Student: A phenylalanine lies on a strand at the heart of this site, with other aromatic residues around it. The target is a DUF1566 domain-containing protein from Pandoraea, possibly just one domain of it, and the binder is a nanobody.

Target sequence: MTQVTLEAVYAKQTELAKLTASLLAAVATPKTTRIEIPAAVVELRPGEHYAGEVLNEDGTLKHRLALVAVSPEAAHSWEGSAEFAKNLGYSRPTRDEARLLLANCRPHLPKEGWFWTDDAYEQNAAYAWSCHLGCGYTFINPKSYEGLAVAVRLIPLTA

Starting nanobody: QVQLQESGGGLVQAGGSLRLSCTTSGFTSSILLISWFRQAPGEEREFVGAIVPKIGFTYYADSVKGRFTISRDNAKNTFYLQMNSLKTEDTAVYYCAAGLNENEYGAAPEIFDYWGQGTQVTVSS

Predicted starting complex, target first:
């Protein structure tokens, strides 16, 4: 059995006090999170407008987005809006992409009205999500309603 | 006790006007959306229009746009549906409905948490 001395006890107490002080100092230090945003060059095709970055839930970059076209009239059902985008070779915006268009492409969008998104309404198959240009809210409308069609290009991450 | 109570229904000749009221009471949460729906016999409920009270934004079904207007009593808990240029096709029971959920706006009946009892509107030719 190891014999315990007073010097050994004091050494352990001193070591514990130093560890405690180090822990208190570390806890008092504010924690920050750094993200790194690397420089990138995005080439836009004629008539496109850059809408920015779509992020995953964890904050990583999912893809970049460009506004390609808006239909001249609010004459498209939800299925018709998909055909509008498909005929141009592109896709409809999701709700999140629609919000990004409102934030960054507003001068290139109509002042009033609403446009279809790619998102169907899960609770009722007769309905889908749309985005209102006047208030910026997303709305659940019957797929048969006629609204604007929007086409966007998903710009993938480059290798 | 949460309640929505419609009033103001009745018989009116085509081309006439009628104003419906929806009185809200007992709500402990903010009402984020107030809407009007209607249901003719043998048909499903049809969206008529709605107001987002926080910002005063209104929107309507195409079948009533330009003829119907939704407004709010500045003082209180009452919402109105002003119906002008009425047609026989507007004959229905009209329901007021309230939605309490953020980001749930639009015309789907599933959005709404509370419904009134309805008031009959009959438009004669």
């Amino acid at each position: 059995m190891t014999q315990v001395t007073l010097e050994a006890v004091y050494a352990k107490q001193t070591e514990l006090a130093k560890l405690t002080a180090s822990l208190l100092a570390a806890v008092a230090t504010p924690k920050t999170t750094r993200i790194e945003i690397p420089a990138a060059v995005v080439e836009l095709r004629p008539g496109e407008h850059y809408a920015g970055e779509v992020l995953n839930e964890d904050g990583t970059l999912k893809h970049r987005l460009a506004l390609v076209a808006v239909s001249p009239e609010a004459a498209h059902s939800w299925e018709g809006s998909a055909e509008f985008a498909k005929n141009l070779g592109y896709s409809r915006p999701t709700r999140d992409e629609a919000r990004l268009l409102l934030a960054n492409c507003r001068p290139h969008l109509p002042k009033e009205g609403w446009f279809w998104t790619d998102d169907a309404y899960e609770q009722n198959a007769a309905y889908a999500w749309s985005c209102h240009l006047g208030c910026g809210y997303t709305f659940i409308n019957p797929k048969s309603y006629e609204g604007l069609a929007v086409a966007v290009r998903l710009i993938p991450l480059t290798a | 006790q949460v309640q929505l109570q419609e009033s103001g229904g009745g018989l009116v000749q085509a081309g006439g006007s009628l104003r419906l009221s929806c009185t809200t009471s007992g709500f402990t949460s903010s009402i984020l959306l107030i809407s009007w729906f209607r249901q003719a016999p043998g048909e499903e409920r049809e969206f008529v229009g709605a107001i987002v009270p926080k910002i005063g934004f209104t929107y309507y079904a195409d079948s009533v746009k330009g003829r119907f207007t939704i407004s709010r009593d500045n003082a209180k808990n009452t919402f109105y549906l002003q119906m002008n240029s009425l047609k026989t096709e507007d004959t229905a029971v009209y329901y007021c409905a309230a939605g309490l959920n953020e980001n749930e706006y639009g015309a789907a009946p599933e959005i709404f948490d509370y419904w009134g009892q309805g008031t009959q509107v009959t438009v004669s030719s």

How do they meet?

Tutor: Every structure and binding effect here comes from computation, with nothing measured. Numbering runs sequentially along each chain, without an antibody scheme. That phenylalanine is the target's Phe139, met by Phe57 and Tyr59 of the binder's CDR2 and Tyr105 of its CDR3. Binder Ile55 and Tyr105 rest against target Tyr137. CDR3 also forms backbone hydrogen bonds with target Ile140 and reaches target Tyr121, Asn124 and Tyr127. We compare each mutant with the parent sequence, meaning the best design so far.

Student: What does G106P in CDR3 do?

Tutor: It is strongly disfavored by the calculation. Binder Gly106 grazes target Phe139, Ile140 and Asn141, whereas proline yields no reliable complex. Both neighbours of the glycine hydrogen-bond to the target's backbone, so this stretch may need glycine's small size or conformational freedom.

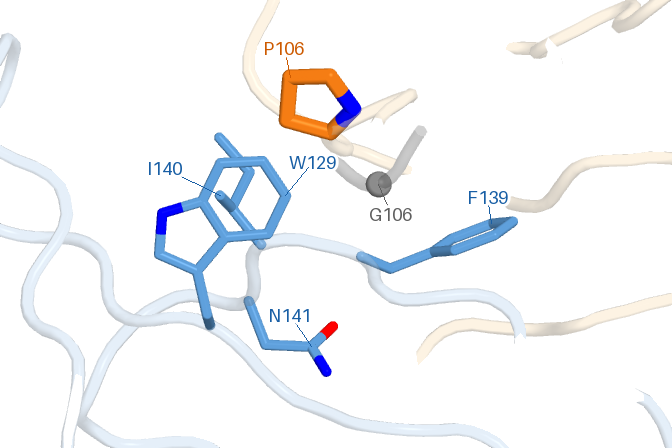
G106P, with the old side chain in gray, the new one in orange, and target Trp129, Phe139, Ile140 and Asn141 in blue. Here and below, any dashes link polar atoms that lie close in one sampled model; the text follows the consensus of the predictions, so the two can differ.

Student: And N103V, earlier in that loop?

Tutor: This mutant is a poorer predicted binder. Asparagine brushes target Trp129, while valine makes no lasting contact, although binder Glu104 now leans on target Ile140. These small shifts don't explain the result well.

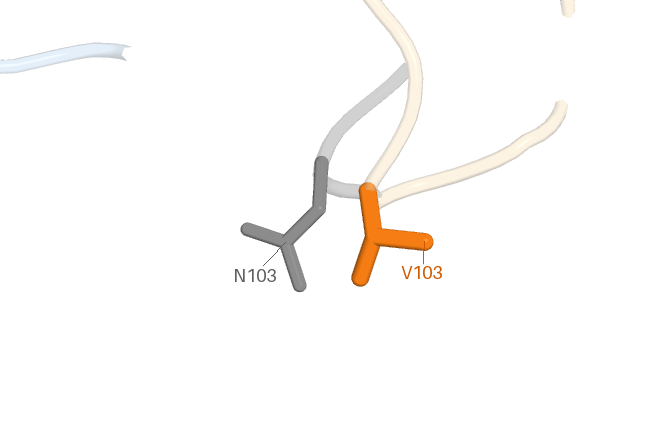
N103V, with no target residue near enough to be drawn.

Student: What about N103D?

Tutor: It scores about level with the parent sequence, so Asn103 stays. Aspartate keeps the faint contact with target Trp129 and adds one with Thr138. Taken with valine, this suggests that the position suits a small polar side chain better than a branched hydrophobic one.

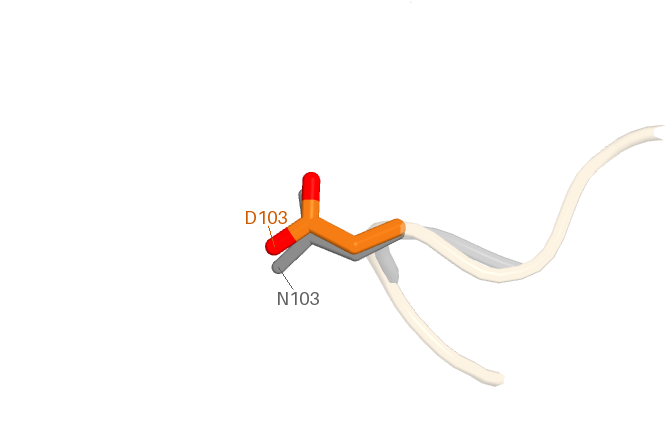
N103D, with no target residue within drawing range.

Student: How does F57S in CDR2 fare?

Tutor: It is predicted to bind more weakly. The ring of binder Phe57 lies against target His132, Cys135 and Phe139, and serine holds none of them steadily. A short polar side chain probably cannot cover that patch.

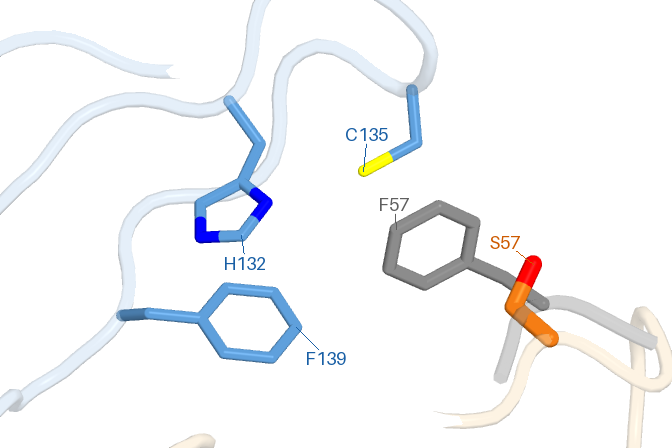
F57S beside target His132, Cys135 and Phe139.

Student: What happens with Y105E in CDR3?

Tutor: The mutant scores far below the parent sequence. Binder Tyr105 sits against target Tyr137 and Phe139 while its backbone bonds to Ile140; with glutamate, the nanobody cannot be placed with confidence. Putting a charge where a ring met other rings likely undermines the centre of the interface.

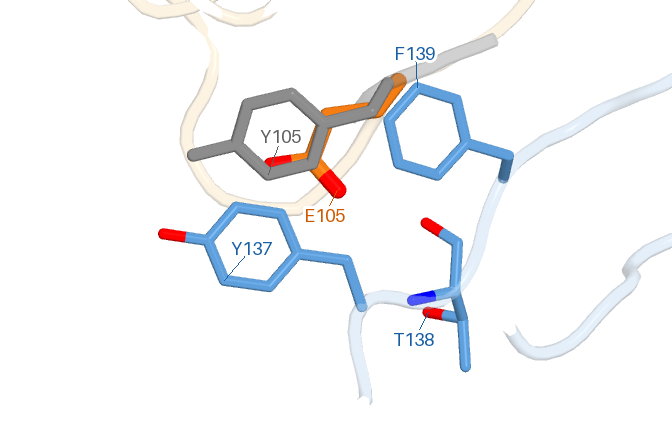
Y105E with target Tyr137, Thr138 and Phe139.

Student: And I111Y, further along CDR3?

Tutor: That substitution is expected to hurt badly. Binder Ile111 only skims target Ile140, yet tyrosine leaves no dependable binding arrangement. A light contact need not mean spare room, and the ring may simply be too bulky.

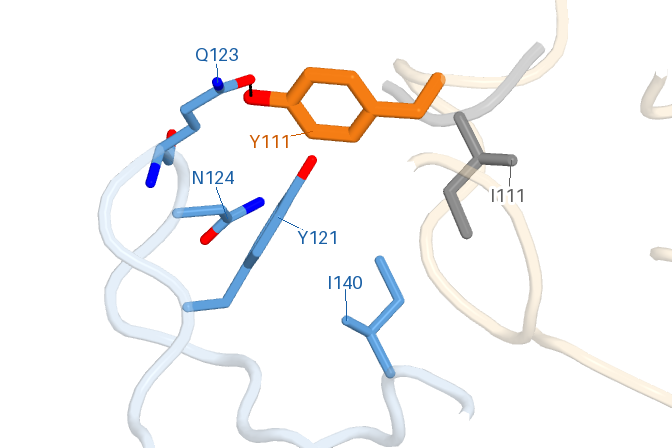
I111Y with target Tyr121, Gln123, Asn124 and Ile140.

Student: How about I111L?

Tutor: Predicted binding is essentially unchanged, and Ile111 is kept. Leucine settles more closely on target Ile140, while binder Val52 gains contact with target Phe139 and binder Tyr59 with target His132. An aliphatic residue of the same size seems tolerated, but extra contacts do not guarantee a gain.

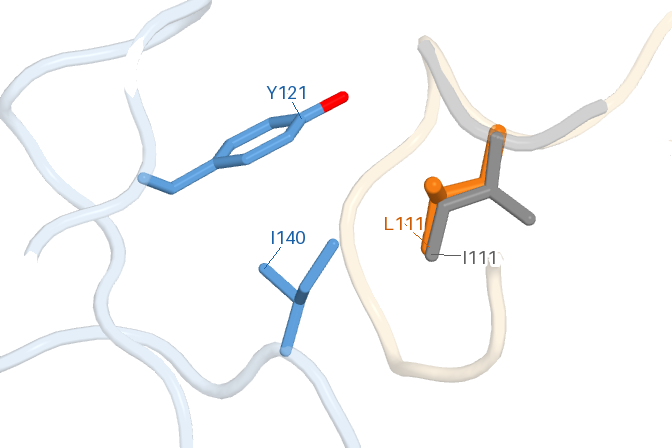
I111L near target Tyr121 and Ile140.

Student: What does V52I do in CDR2?

Tutor: It is predicted to bind more tightly and becomes the parent sequence. Valine scarcely reaches target Tyr137, whereas isoleucine nestles against both Tyr137 and Phe139. The added carbon plausibly fills a gap beside those rings while preserving the branching near the backbone.

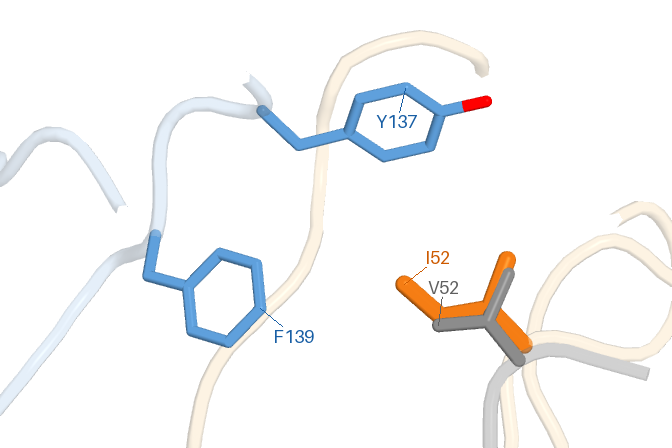
V52I beside target Tyr137 and Phe139.

Student: With Ile52 in place, what about I111W?

Tutor: This is a much poorer predicted binder. In the current parent sequence, binder Ile111 rests on target Ile140, but tryptophan gives no credible complex. As with tyrosine, a large aromatic side chain appears not to fit where leucine does.

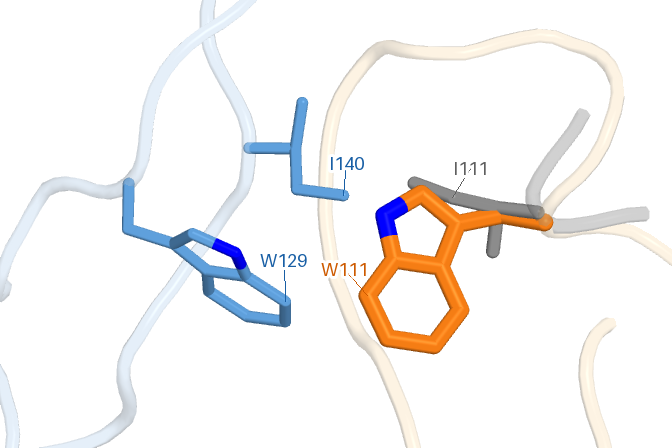
I111W with target Trp129 and Ile140.

Student: And the charge reversal next door, E110R?

Tutor: The calculation disfavors it. Binder Glu110 lies against target Tyr121 and Asn124 and hydrogen-bonds to the asparagine. Arginine gives that up for a glancing contact with target Gln123. It is longer and donates hydrogen bonds where glutamate accepts them, which may suit this loop less well.

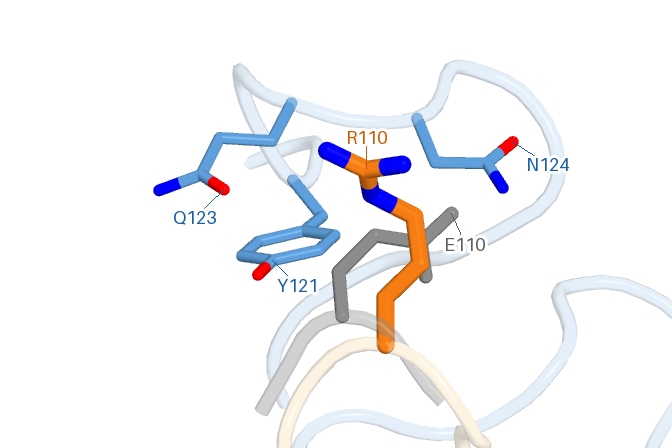
E110R near target Tyr121, Gln123 and Asn124.

Student: What about E110Y?

Tutor: It scores below the parent sequence. Tyrosine contacts target Tyr121, Asn124 and Tyr127 but lacks the hydrogen bond. Binder Phe57 also loses its packing against target Phe139, as does binder Ile111 against target Ile140. The ring apparently cannot make up for these losses.

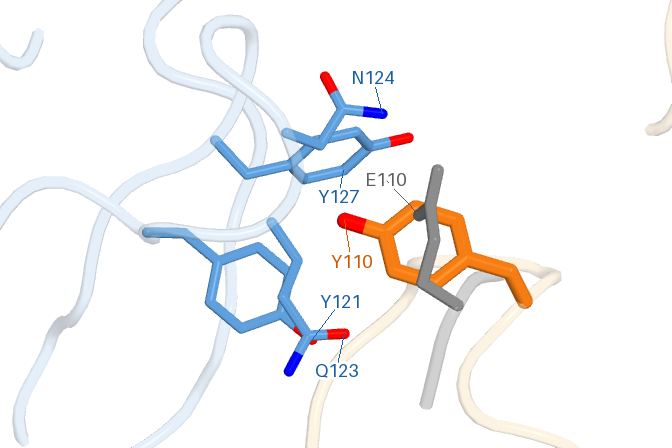
E110Y with target Tyr121, Gln123, Asn124 and Tyr127.

Student: Back in CDR2, how does F57T do?

Tutor: Weaker binding is predicted. Threonine only brushes target His132 and Cys135 and misses Phe139. Binder Ile55 picks up target Cys135, while binder Ile111 loosens from target Ile140. Like serine, threonine seems too small to replace the ring.

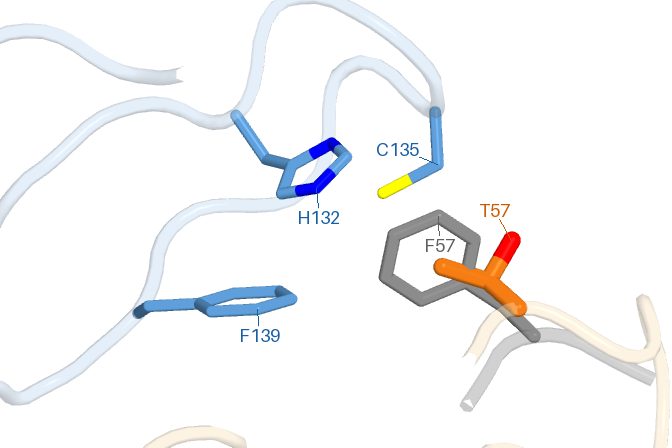
F57T beside target His132, Cys135 and Phe139.

Student: And I55V in the same loop?

Tutor: It is expected to hurt. Binder Ile55 sits against target Tyr137, which valine hardly reaches, and binder Ile52 loses its hold on target Phe139. Here, as at position 52, isoleucine's extra reach seems useful against the aromatic surface.

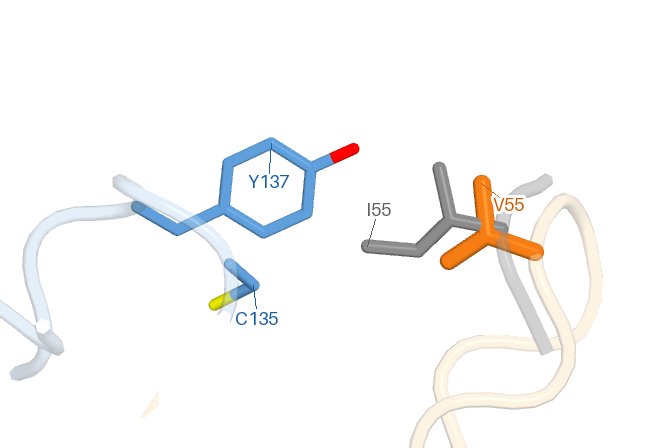
I55V near target Cys135 and Tyr137.

Student: What does G106F do in CDR3?

Tutor: The calculation disfavors it heavily. Glycine's light contacts along target Phe139, Ile140 and Asn141 give way to a complex with no trustworthy orientation. Phenylalanine lacks proline's backbone ring, so the problem probably extends to side-chain bulk or the loss of glycine's flexibility.

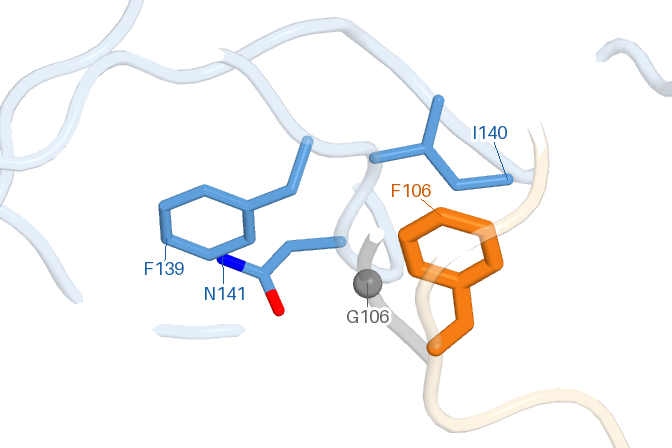
G106F with target Phe139, Ile140 and Asn141.

Student: How about P109E, also in CDR3?

Tutor: This mutant is a better predicted binder, so Glu109 joins Ile52 in the parent sequence. Proline and glutamate both just graze target Tyr127, and the differences lie elsewhere. Binder Glu104 gains contact with target Ile140, and binder Ala107 gains a backbone hydrogen bond to target Asn141 and contact with Tyr145, though binder Phe57 leaves target Phe139. Removing proline may let CDR3 settle more closely along the strand.

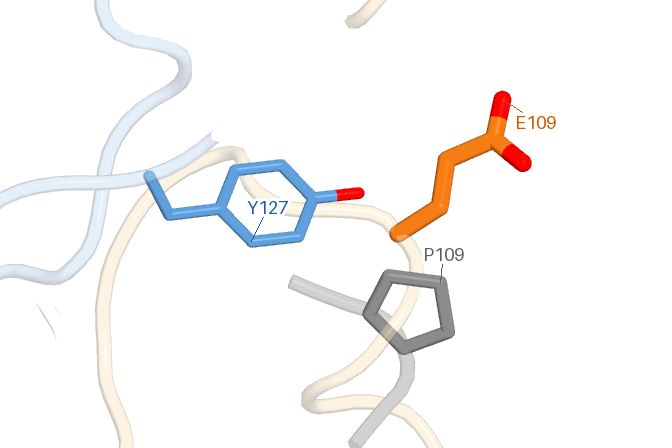
P109E beside target Tyr127.

Student: What about K54R in CDR2?

Tutor: It makes no appreciable predicted difference, and Lys54 remains. Neither side chain engages the target consistently, and both are positively charged, so the interface presumably sees little change.

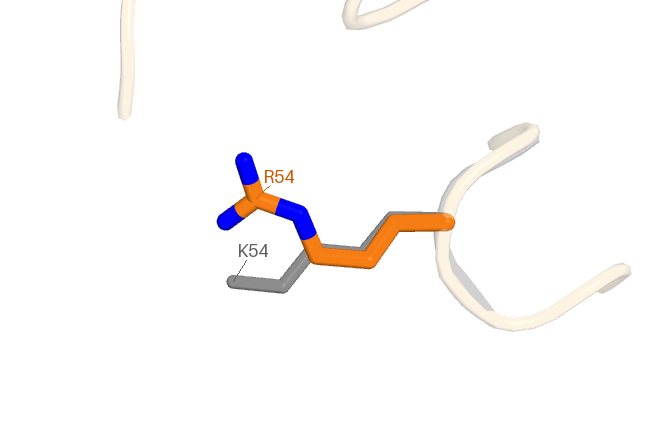
K54R, with no target residue close enough to be shown.

Student: And G106F, now that Glu109 is present?

Tutor: It again scores far below the parent sequence. Glycine still skims target Phe139, Ile140 and Asn141, and phenylalanine again leaves the binder without a reliable placement. The substitution at 109 does not appear to relax the need for glycine.

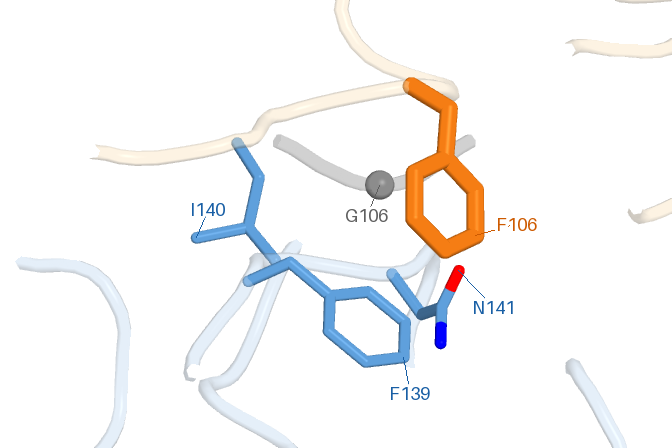
G106F near target Phe139, Ile140 and Asn141.

Student: What happens with F57V in CDR2?

Tutor: It is predicted to bind far more weakly. Binder Phe57 now covers target His132, Gly134 and Cys135, while valine makes only faint contact with His132 and Cys135. Binder Ile55 gains target Cys135, but the Glu104 and Ala107 interactions that arrived with P109E disappear. Hydrophobicity alone seems insufficient here, and the ring may help position the whole nanobody.

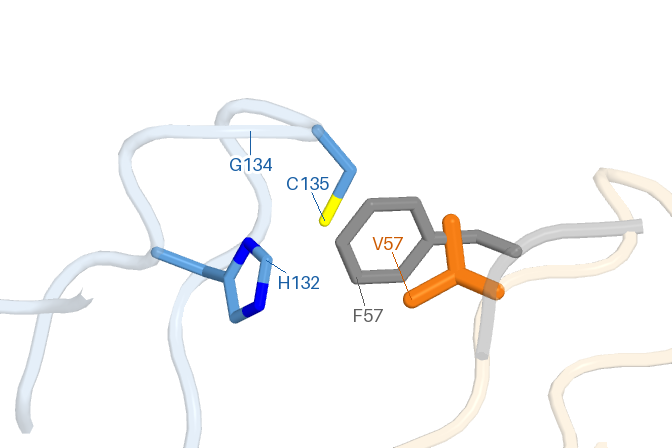
F57V beside target His132, Gly134 and Cys135.

Student: Which design comes out best overall?

Tutor: The one carrying V52I and P109E. It scores far above the starting nanobody, and its interface is predicted with confidence.

Its sequence is: QVQLQESGGGLVQAGGSLRLSCTTSGFTSSILLISWFRQAPGEEREFVGAIIPKIGFTYYADSVKGRFTISRDNAKNTFYLQMNSLKTEDTAVYYCAAGLNENEYGAAEEIFDYWGQGTQVTVSS

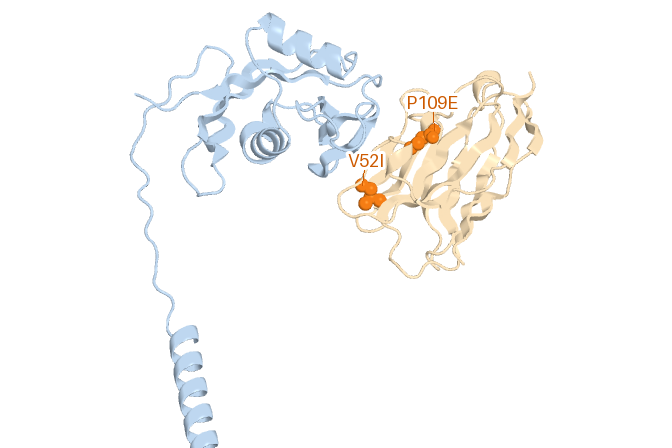
The whole final complex, with the target in pale blue, the binder in pale orange and the side chains changed by V52I and P109E as orange spheres.

Student: So what does this target want from a binder?

Tutor: The predictions favor hydrophobic cover for target Tyr137 and Phe139, supplied by binder Ile52, Ile55, Tyr59 and Tyr105, with isoleucine preferred to valine at both 52 and 55. They also favor the ring of binder Phe57 against target His132, Gly134 and Cys135.

In the modelled CDR3, the backbones of Tyr105, Ala107 and Ala108 hydrogen-bond to target Ile140, with glycine preferred at 106 and glutamate over proline at 109. Binder Glu104 and Ile111 lie against that same target isoleucine, and leucine does about as well at 111. Binder Glu110 offers target Asn124 a hydrogen bond, while framework Phe47 meets target Tyr145, although no mutant tests that position.

The calculations argue against small residues at binder position 57, valine at 103, and arginine or tyrosine at 110. Along with valine at 57, the largest predicted penalties come from glutamate at 105, proline or phenylalanine at 106, and large aromatic rings at 111.